Substitutions in a nanobody against a mite magnesium-dependent phosphatase-1

The site on magnesium-dependent phosphatase-1 from Tetranychidae posed a problem of mixed chemistry. Aromatic and aliphatic side chains lay beside charged groups and exposed backbone, so a binder had to cover greasy surface without leaving polar atoms short of partners. Every structure and outcome here was computed, and none was measured.

Target sequence: MKLTSLLRAAGKPRLAMIDLDFTLWPWGVDKFKMVPPYFKKDDGVYDSKGVKMEPFPEAEKALRLIKEHGIDLAAVSRSYYYHGGPVLLFYYGWSELFAHQEVFPARKTHHVTKLHEATGIPYSEMLLFDDEKRNIDDLSPLGVHCVEVNPNQGLTLNLVKKALESFGQLSGDQQQRAKIAG

Starting nanobody: QVQLQESGGGLVQAGDSLRLSCAASGRTISDYDMGWFRQAPGKEREFVAASFDVDLYADSVKGRFTISRNNAKNTVYLQMNSLKPEDTAVYYCVAQAKSRSFNIYRSSAYDYWGQGTQVTVSS

The two are predicted to dock like this:
């Protein structure tokens, strides 16, 4: 029996990939529920019809919590409206939080492959937050640690804390098994 | 491949206005997201303004600077009003093809750069 048959990532992920629509905000930019172009006023962000565009209430704090752990952020989106996400990230003051933005209409295996090739980070050291099961089903077999986001709540502090604890527990088991196998 | 040439920089006093121009050649600017970055001595390049499907501005220049285009002249402008000494920098015209998304804030996301034009604002 191989004690090392379960390969697991070290202590914390090196990259957290963050879905945008229904993860950071409660709409799809390419569904045009919020009508582009978007614009920023002193009291918030608005669509062209004057509807206020508010992200999920814990989204910013959750992103900053990930960054506080020394984990790089990547925005990953399949949106056909490729300006929408980047403009919203800019208006909310979140562009500088993201080391990478990969927004183009393809299966997210393409986004993750680009990030792997650009950074050299192994898939097993990547964390995904995504509200769509199809993306989780595509990326989990690659060894990405995937976390399903509730599209009615978005990214929350509690979800991030649980994901990092779960990742750390797997890494702790890896370190313990390496010592025993030695 | 688009080529970019800035002009209109110079020495001005605080409170003055200045208009930068960016003449593009090789390609039409209508196919590009256009913008401006600046670099003060000893600092990294920083975002100033972008002309996407909306006009975007850094907080430090919002309300004072205006980006605009003239597609017929294949030229992008940066109108700079109420200039301050802290606006002193080399200003770069930048472009990225509209066919892909990118981080608006990061200088590394833009493929095409002009040579830069110096703006110096004295008190």
């Amino acid at each position: 029996m191989k004690l090392t048959s379960l390969l697991r990532a070290a202590g914390k992920p090196r990259l957290a990939m963050i879905d945008l629509d229904f993860t950071l905000w409660p709409w799809g930019v390419d569904k045009f529920k919020m009508v582009p172009p978007y614009f920023k006023k002193d009291d918030g962000v608005y669509d062209s019809k004057g509807v206020k565009m508010e992200p999920f209430p814990e989204a910013e704090k959750a992103l900053r919590l990930i960054k506080e752990h020394g984990i790089d952020l990547a925005a990953v989106s399949r949106s056909y409206y490729y300006h929408g996400g980047p403009v919203l990230l800019f208006y909310y003051g979140w562009s500088e939080l993201f080391a990478h933005q990969e927004v183009f209409p393809a299966r997210k295996t393409h986004h993750v492959t680009k990030l792997h090739e650009a950074t050299g980070i192994p898939y097993s050291e990547m964390l995904l937050f995504d509200d769509e099961k199809r993306n989780i089903d595509d990326l989990s077999p690659l060894g990405v640690h995937c976390v399903e986001v509730n599209p009615n709540q978005g990214l929350t502090l509690n979800l991030v804390k649980k994901a990092l604890e779960s990742f750390g527990q797997l890494s702790g088991d890896q370190q313990q098994r390496a010592k025993i196998a030695g | 491949q688009v080529q970019l040439q800035e002009s209109g920089g110079g020495l001005v006093q605080a409170g003055d206005s200045l208009r930068l121009s960016c003449a593009a050649s090789g390609r039409t600017i209508s196919d590009y997201d256009m913008g401006w970055f600046r670099q003060a001595p000893g600092k990294e390049r920083e975002f100033v303004a972008a002309s996407f499907d909306v006009d975007l501005y850094a907080d430090s220049v919002k309300g004072r600077f205006t980006i605009s285009r003239n597609n017929a002249k294949n030229t992008v402008y940066l109108q700079m009003n109420s200039l301050k000494p802290e606006d002193t920098a080399v200003y770069y015209c930048v472009a990225q093809a509209k066919s892909r998304s990118f981080n608006i804030y990061r200088s590394s996301a833009y493929d095409y750069w002009g040579q830069g034009t110096q703006v110096t604002v004295s008190s």

Numbering runs sequentially along each chain and follows no antibody scheme. In the starting model, the binder's Asp33 (CDR1) and Phe52 (CDR2) met target His83. Its Phe47, Val54, Leu56 and Ile104 covered a hydrophobic patch that included target Pro86, Val87, Phe90 and Tyr91, while CDR3 made several hydrogen bonds to target backbone. This design was the first lead.

Trial 1. S101L was computed against the current lead and came out strongly negative for binding. Ser101 in CDR3 had hydrogen-bonded to the backbone of target Tyr82 and rested against Tyr82 and Val103. With leucine, no reliable complex was obtained. The position probably had too little room for a long, branched side chain.

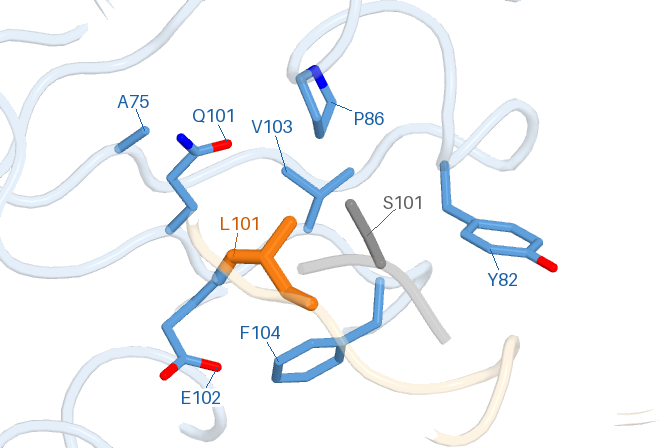
S101L near target Tyr82, Pro86 and Val103, with the old side chain gray, the new one orange and target residues blue. In every panel, a dashed line is a polar contact in that particular model; the text goes by what most predictions agree on, which may be fewer bonds.

Trial 2. I104F was predicted to be favorable for binding. Ile104 in CDR3 had touched target Pro86, Val87 and Phe90, and phenylalanine kept Pro86 and Phe90. Elsewhere, binder Val54 left target Pro37, and binder Asn103 lost its hydrogen bond to the backbone of target Ser95. A flat ring may have covered the proline and the target's aromatic ring well enough to outweigh these losses. I104F was carried forward.

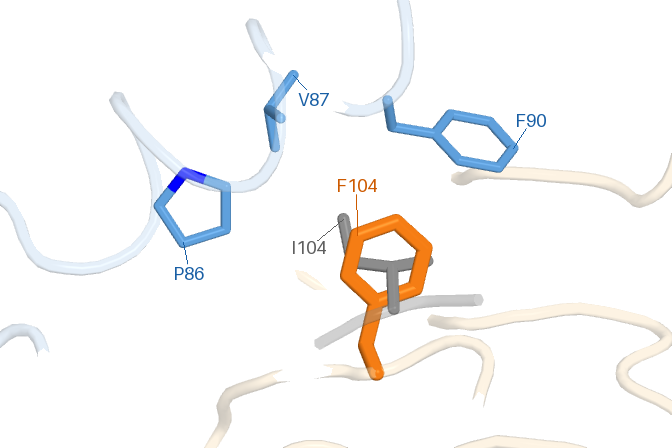
I104F beside target Pro86, Val87 and Phe90.

Trial 3. The binder bearing D53F fell far below the current lead in predicted binding. Asp53 in CDR2 had hydrogen-bonded to target Tyr81, whereas the phenylalanine variant could not be docked with confidence. A bulky ring may not have fitted where the short carboxylate sat.

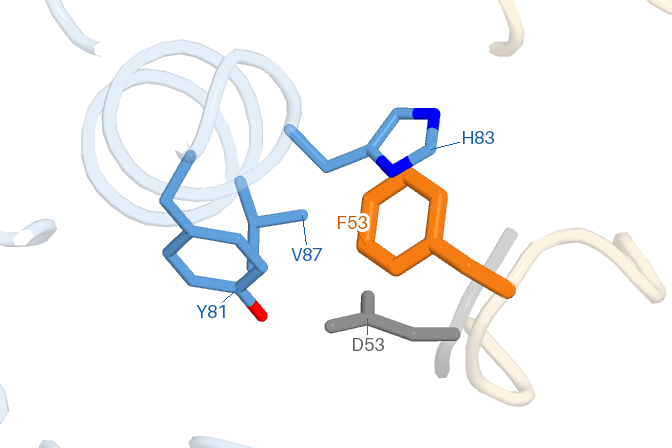
D53F with target Tyr81, His83 and Val87.

Trial 4. Swapped into the current lead, F104A impaired modelled binding. Alanine made no lasting contact where the binder's ring had lain against target Pro86 and Phe90. The Val54 and Asn103 contacts lost in trial 2 returned but did not compensate, which suggested that filling this hydrophobic spot mattered more. Phenylalanine stayed.

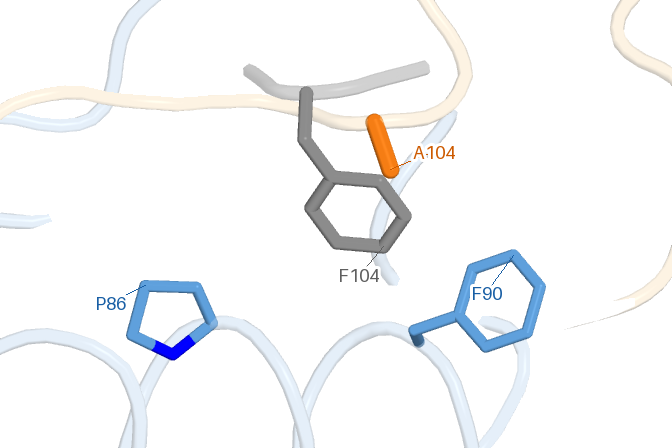
F104A next to target Pro86 and Phe90.

Trial 5. F102T was likely an improvement, according to the prediction. Phe102 in CDR3 had only grazed target Gln101, and threonine made similarly faint contact with Gln101 and Pro86. The neighboring binder Ser101 gained packing against target Tyr82, so removing an underused ring may have let the loop settle. The substitution joined the lead.

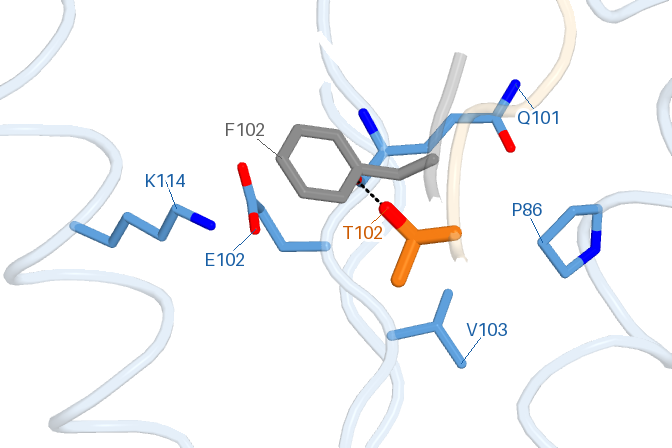
F102T near target Pro86, Gln101, Glu102 and Val103.

Trial 6. Computed against the current lead, F52L was flat for binding. Leucine leaned on target His83 as the CDR2 phenylalanine had, suggesting that this contact did not require an aromatic ring. Binder Tyr105 traded packing on target Phe90 for a hydrogen bond to the Ser95 backbone, and binder Arg100 moved away from the like charge of target Lys114. Phe52 was retained.

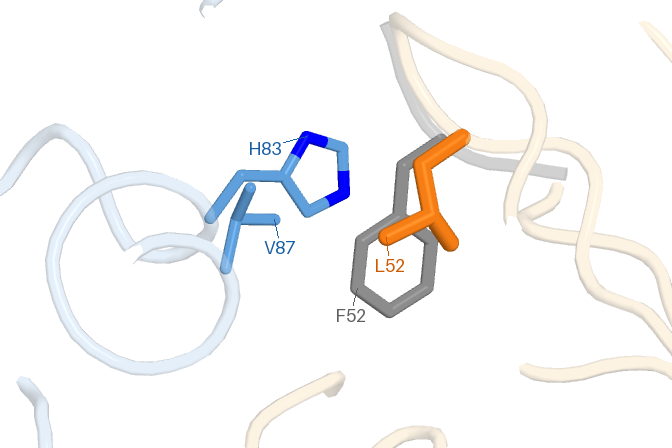
F52L with target His83 and Val87.

Trial 7. F104Y was predicted to be highly unfavorable for binding. The binder's phenylalanine had sat against target Pro86 and Phe90, and adding a single hydroxyl left no trustworthy pose. The extra oxygen may have clashed or been buried without a partner. Together with the isoleucine and alanine results, this pointed to a large, wholly nonpolar side chain.

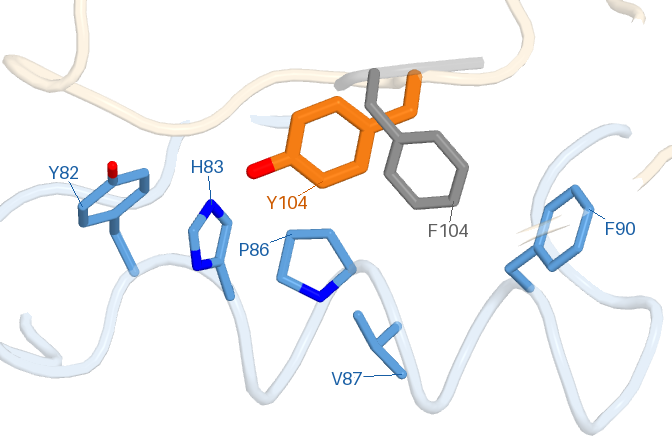
F104Y among target Tyr82, His83, Pro86, Val87 and Phe90.

Trial 8. The binder bearing D53L underperformed the current lead by a wide predicted margin. Binder Asp53 had both hydrogen-bonded to and packed against target Tyr81, but leucine gave no credible complex. As with phenylalanine, hydrophobic bulk seemed unwelcome at this CDR2 position.

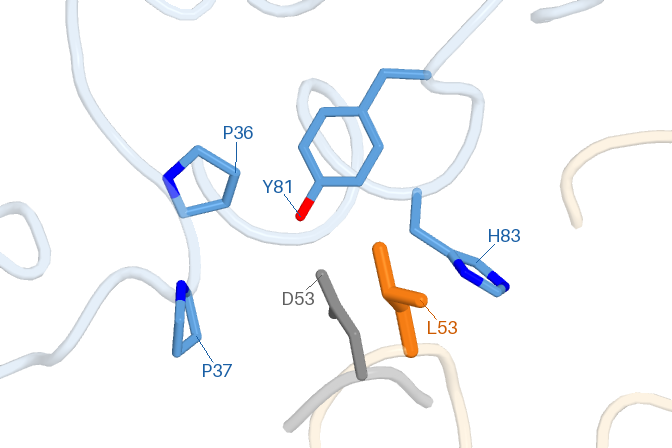
D53L near target Pro37, Tyr81 and His83.

Trial 9. Placed in the current lead, D33P severely impaired computed binding. Asp33 in CDR1 had lain against target His83 and hydrogen-bonded to it, and the proline variant found no dependable pose. Proline cannot supply that side-chain bond and also restricts the backbone, so either effect could have been responsible.

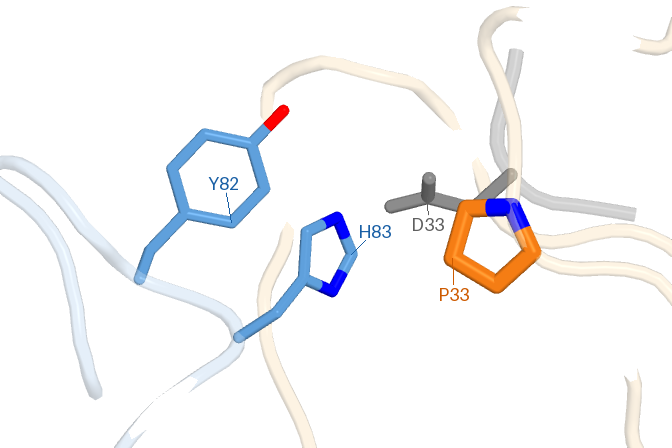
D33P beside target Tyr82 and His83.

Trial 10. S99G was predicted to be a step forward. Ser99 in CDR3 had only brushed target Tyr82 and the target's Phe104. Glycine formed a hydrogen bond to Tyr82 through its own backbone, although binder Tyr105 lost contact with target Ser95. Glycine's freedom probably let the main chain turn toward a partner. S99G was kept.

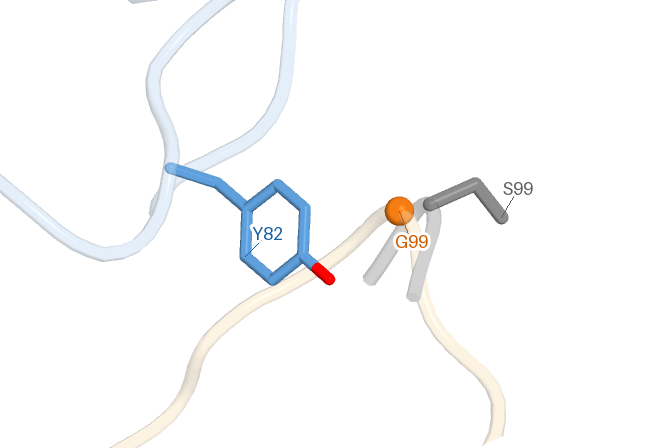
S99G with target Tyr82.

Trial 11. S101D/Y105W, computed against the current lead, was strongly negative for binding. Binder Ser101 had packed against target Tyr82 and shared a main-chain hydrogen bond with Val103, while aspartate held no steady contact. At binder position 105, tryptophan kept target Phe90 and exchanged Glu96 for Ser95 and Gln101. Some packing appeared elsewhere, but binder Arg100 left the target's Phe104 and binder Asn103 lost its Ser95 bond. The new charge, the larger ring or both may have displaced CDR3, and the pair was dropped.

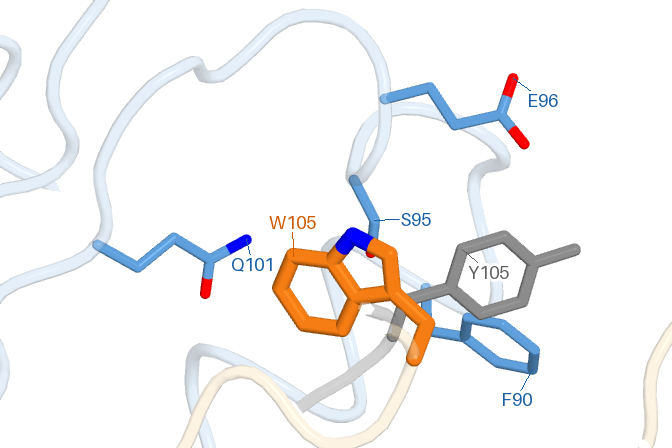
Y105W, one of the two substitutions, near target Phe90, Ser95, Glu96 and Gln101.

Trial 12. Y105S was favorable for predicted binding. Tyr105 in CDR3 had touched target Phe90 and Glu96, and serine kept only Phe90. However, binder Phe104 reached target Val87 and binder Arg106 gained a hydrogen bond to the backbone of target Ala99, while binder Asn103 lost one to Phe98. The smaller residue seemed to let its neighbors seat more closely, and it entered the lead.

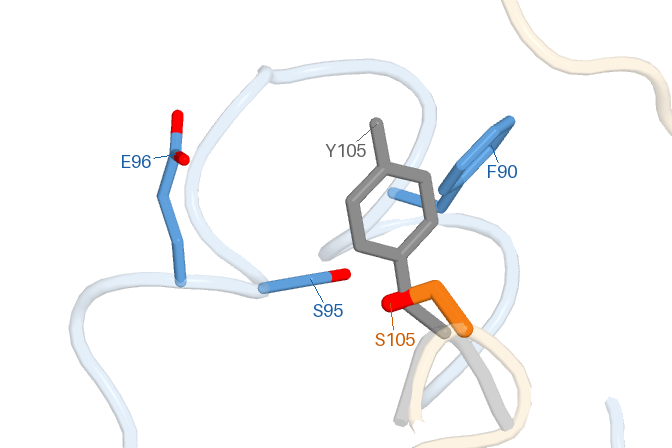
Y105S with target Phe90, Ser95 and Glu96.

Trial 13. The binder bearing D33Y was predicted to perform far worse than the current lead. Binder Asp33 by then hydrogen-bonded to both target Tyr82 and His83, and tyrosine preserved only the His83 interactions. Also lost were binder Phe52's contact with target Val87, binder Arg100's salt bridge to Glu102 and binder Arg106's bond to Ala99. Such scattered losses suggested that the large ring had shifted the binder. Neither replacement tried had matched the compact aspartate.

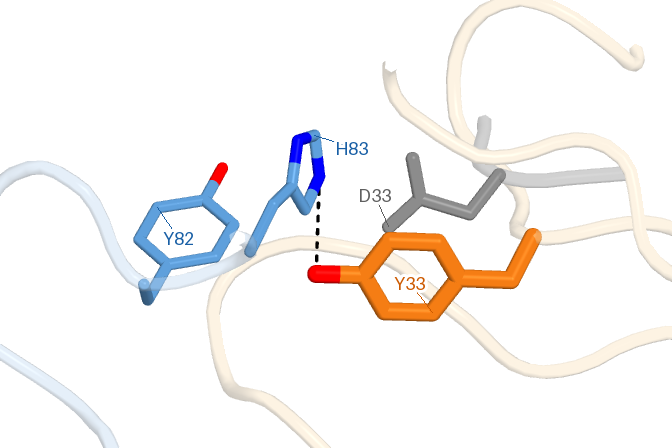
D33Y next to target Tyr82 and His83.

Trial 14. Swapped into the current lead, F52Y/R100G sharply weakened modelled binding. Tyrosine at binder position 52 kept target His83 but lost Val87. Arg100 in CDR3 had formed a salt bridge with target Glu102 and packed against the target's Phe104, though it lay near the positive Lys114. Glycine made no stable contact. Losing the arginine was a plausible cause, but its effect could not be separated from that of the new hydroxyl.

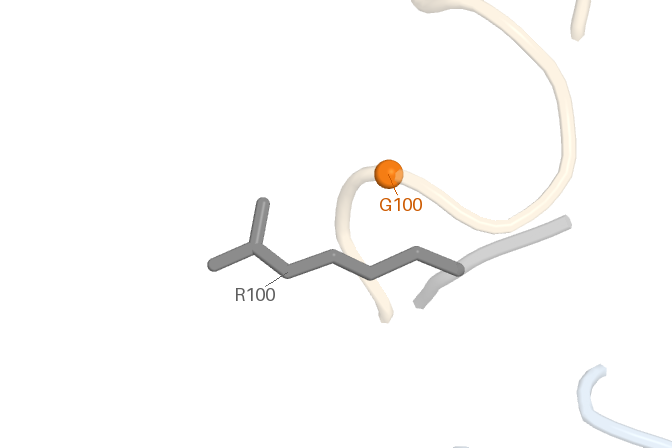
R100G, with the old binder laid onto the new pose and no target residue near enough to draw.

Trial 15. S101P was likely a setback for predicted binding. Proline touched target Glu102, Val103 and Phe104, but gave up the serine's Tyr82 packing and main-chain bond to Val103. Binder Arg100 also lost its salt bridge and its packing on the target's Phe104. Proline has no backbone NH and bends the chain, which may have broken the pairing with the target strand.

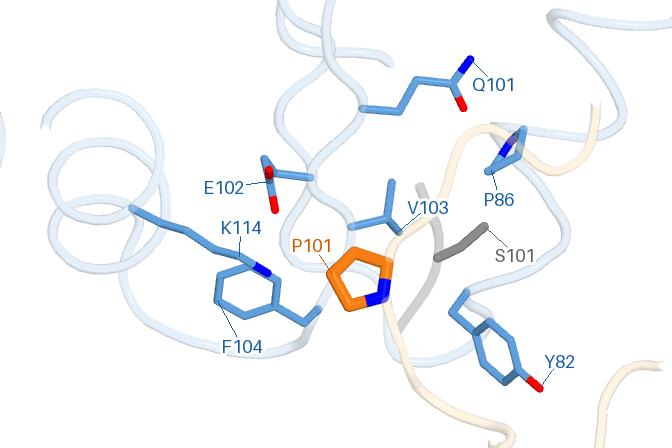
S101P among target Tyr82, Glu102, Val103 and Phe104.

Trial 16. Computed against the current lead, R106P was heavily negative for binding. Arg106 in CDR3 had hydrogen-bonded to the backbone of target Phe98 and Ala99 and packed against Ala99. With proline, no convincing complex emerged. The long hydrogen-bond donor probably anchored this end of the loop, although backbone strain from proline could also have contributed.

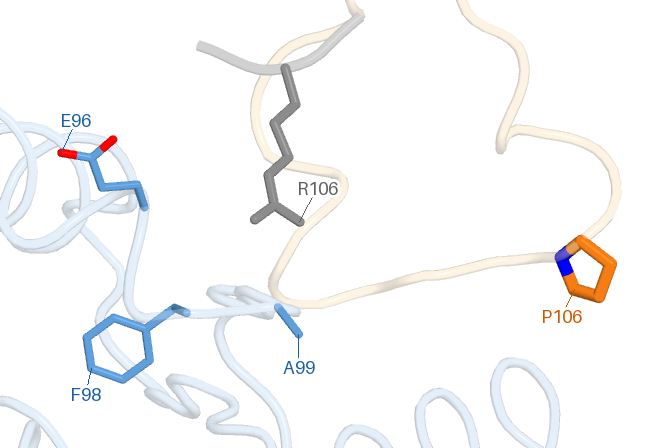
R106P laid onto the earlier design's pose, with target Glu96, Phe98 and Ala99.

Trial 17. N103S was predicted to be unfavorable for binding. Serine in CDR3 kept the asparagine's contact with target Gln101 but not its hydrogen bond to the Ser95 backbone, and binder Asp33 lost its bond to target Tyr82. Shorter reach may have loosened the fit. Because trial 2 had improved without the Ser95 bond, that loss alone was an incomplete explanation.

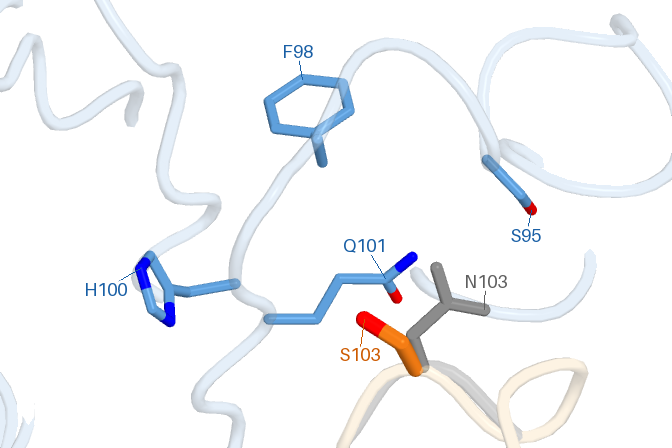
N103S near target Ser95, Phe98 and Gln101.

Trial 18. The binder bearing D53G/S101A outperformed the current lead in the prediction. Glycine at binder position 53 gave up target Tyr81 and only skimmed His83, while alanine at 101 preserved both the Tyr82 packing and the main-chain bond to Val103. Binder Asp33, Phe52 and Val54 gained packing on target Tyr82, Pro86 and Pro37, respectively. Binder Val54 left target Phe39, binder Phe104 left Val87, and binder Asn103 lost its Ser95 bond. Small residues may have allowed a closer approach, though neither substitution could be credited alone. Both were kept.

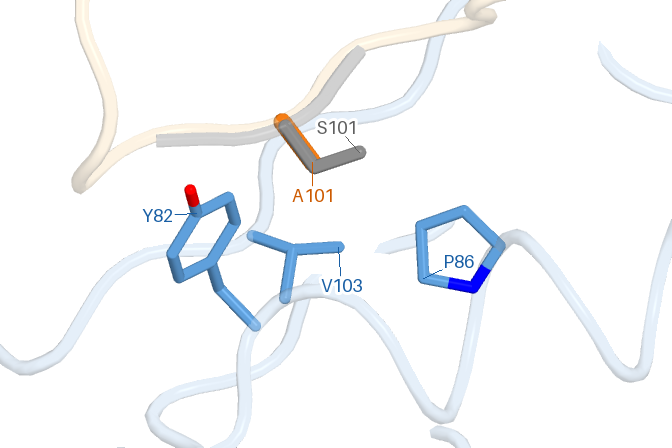
S101A, one of the two substitutions, with target Tyr82, Pro86 and Val103.

The best design overall carried D53G/S99G/S101A/F102T/I104F/Y105S. Its modelled interface was confident, and its predicted binding was far better than that of the starting nanobody.

Final sequence: QVQLQESGGGLVQAGDSLRLSCAASGRTISDYDMGWFRQAPGKEREFVAASFGVDLYADSVKGRFTISRNNAKNTVYLQMNSLKPEDTAVYYCVAQAKGRATNFSRSSAYDYWGQGTQVTVSS

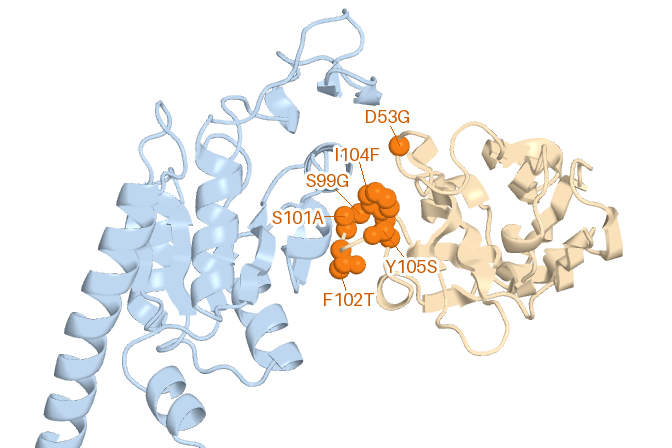
The whole final complex, with the target pale blue, the binder pale orange and side chains that differ from the start as orange spheres.

The predictions favored nonpolar cover for target Pro86, Val87, Phe90 and Tyr91, supplied by binder Phe47, Phe52, Val54, Leu56 and Phe104. Phenylalanine was the best residue tried at 104, while leucine served about equally well at 52. Around this core, they favored binder Asp33 at target Tyr82 and His83, Asn103 against Gln101, and Arg106 reaching Glu96 and the backbone of Phe98 and Ala99. Binder Arg100 paired with target Glu102, although it was never tested alone.

Elsewhere the models preferred small binder residues: glycine at 99 for a backbone bond to target Tyr82, serine or alanine at 101 for main-chain pairing with Val103, threonine at 102, serine at 105, and aspartate or glycine at 53. They disfavored hydrophobic bulk at 53 and 101, tyrosine at 33 and 104, alanine at 104, serine at 103, and proline at 33, 101 and 106.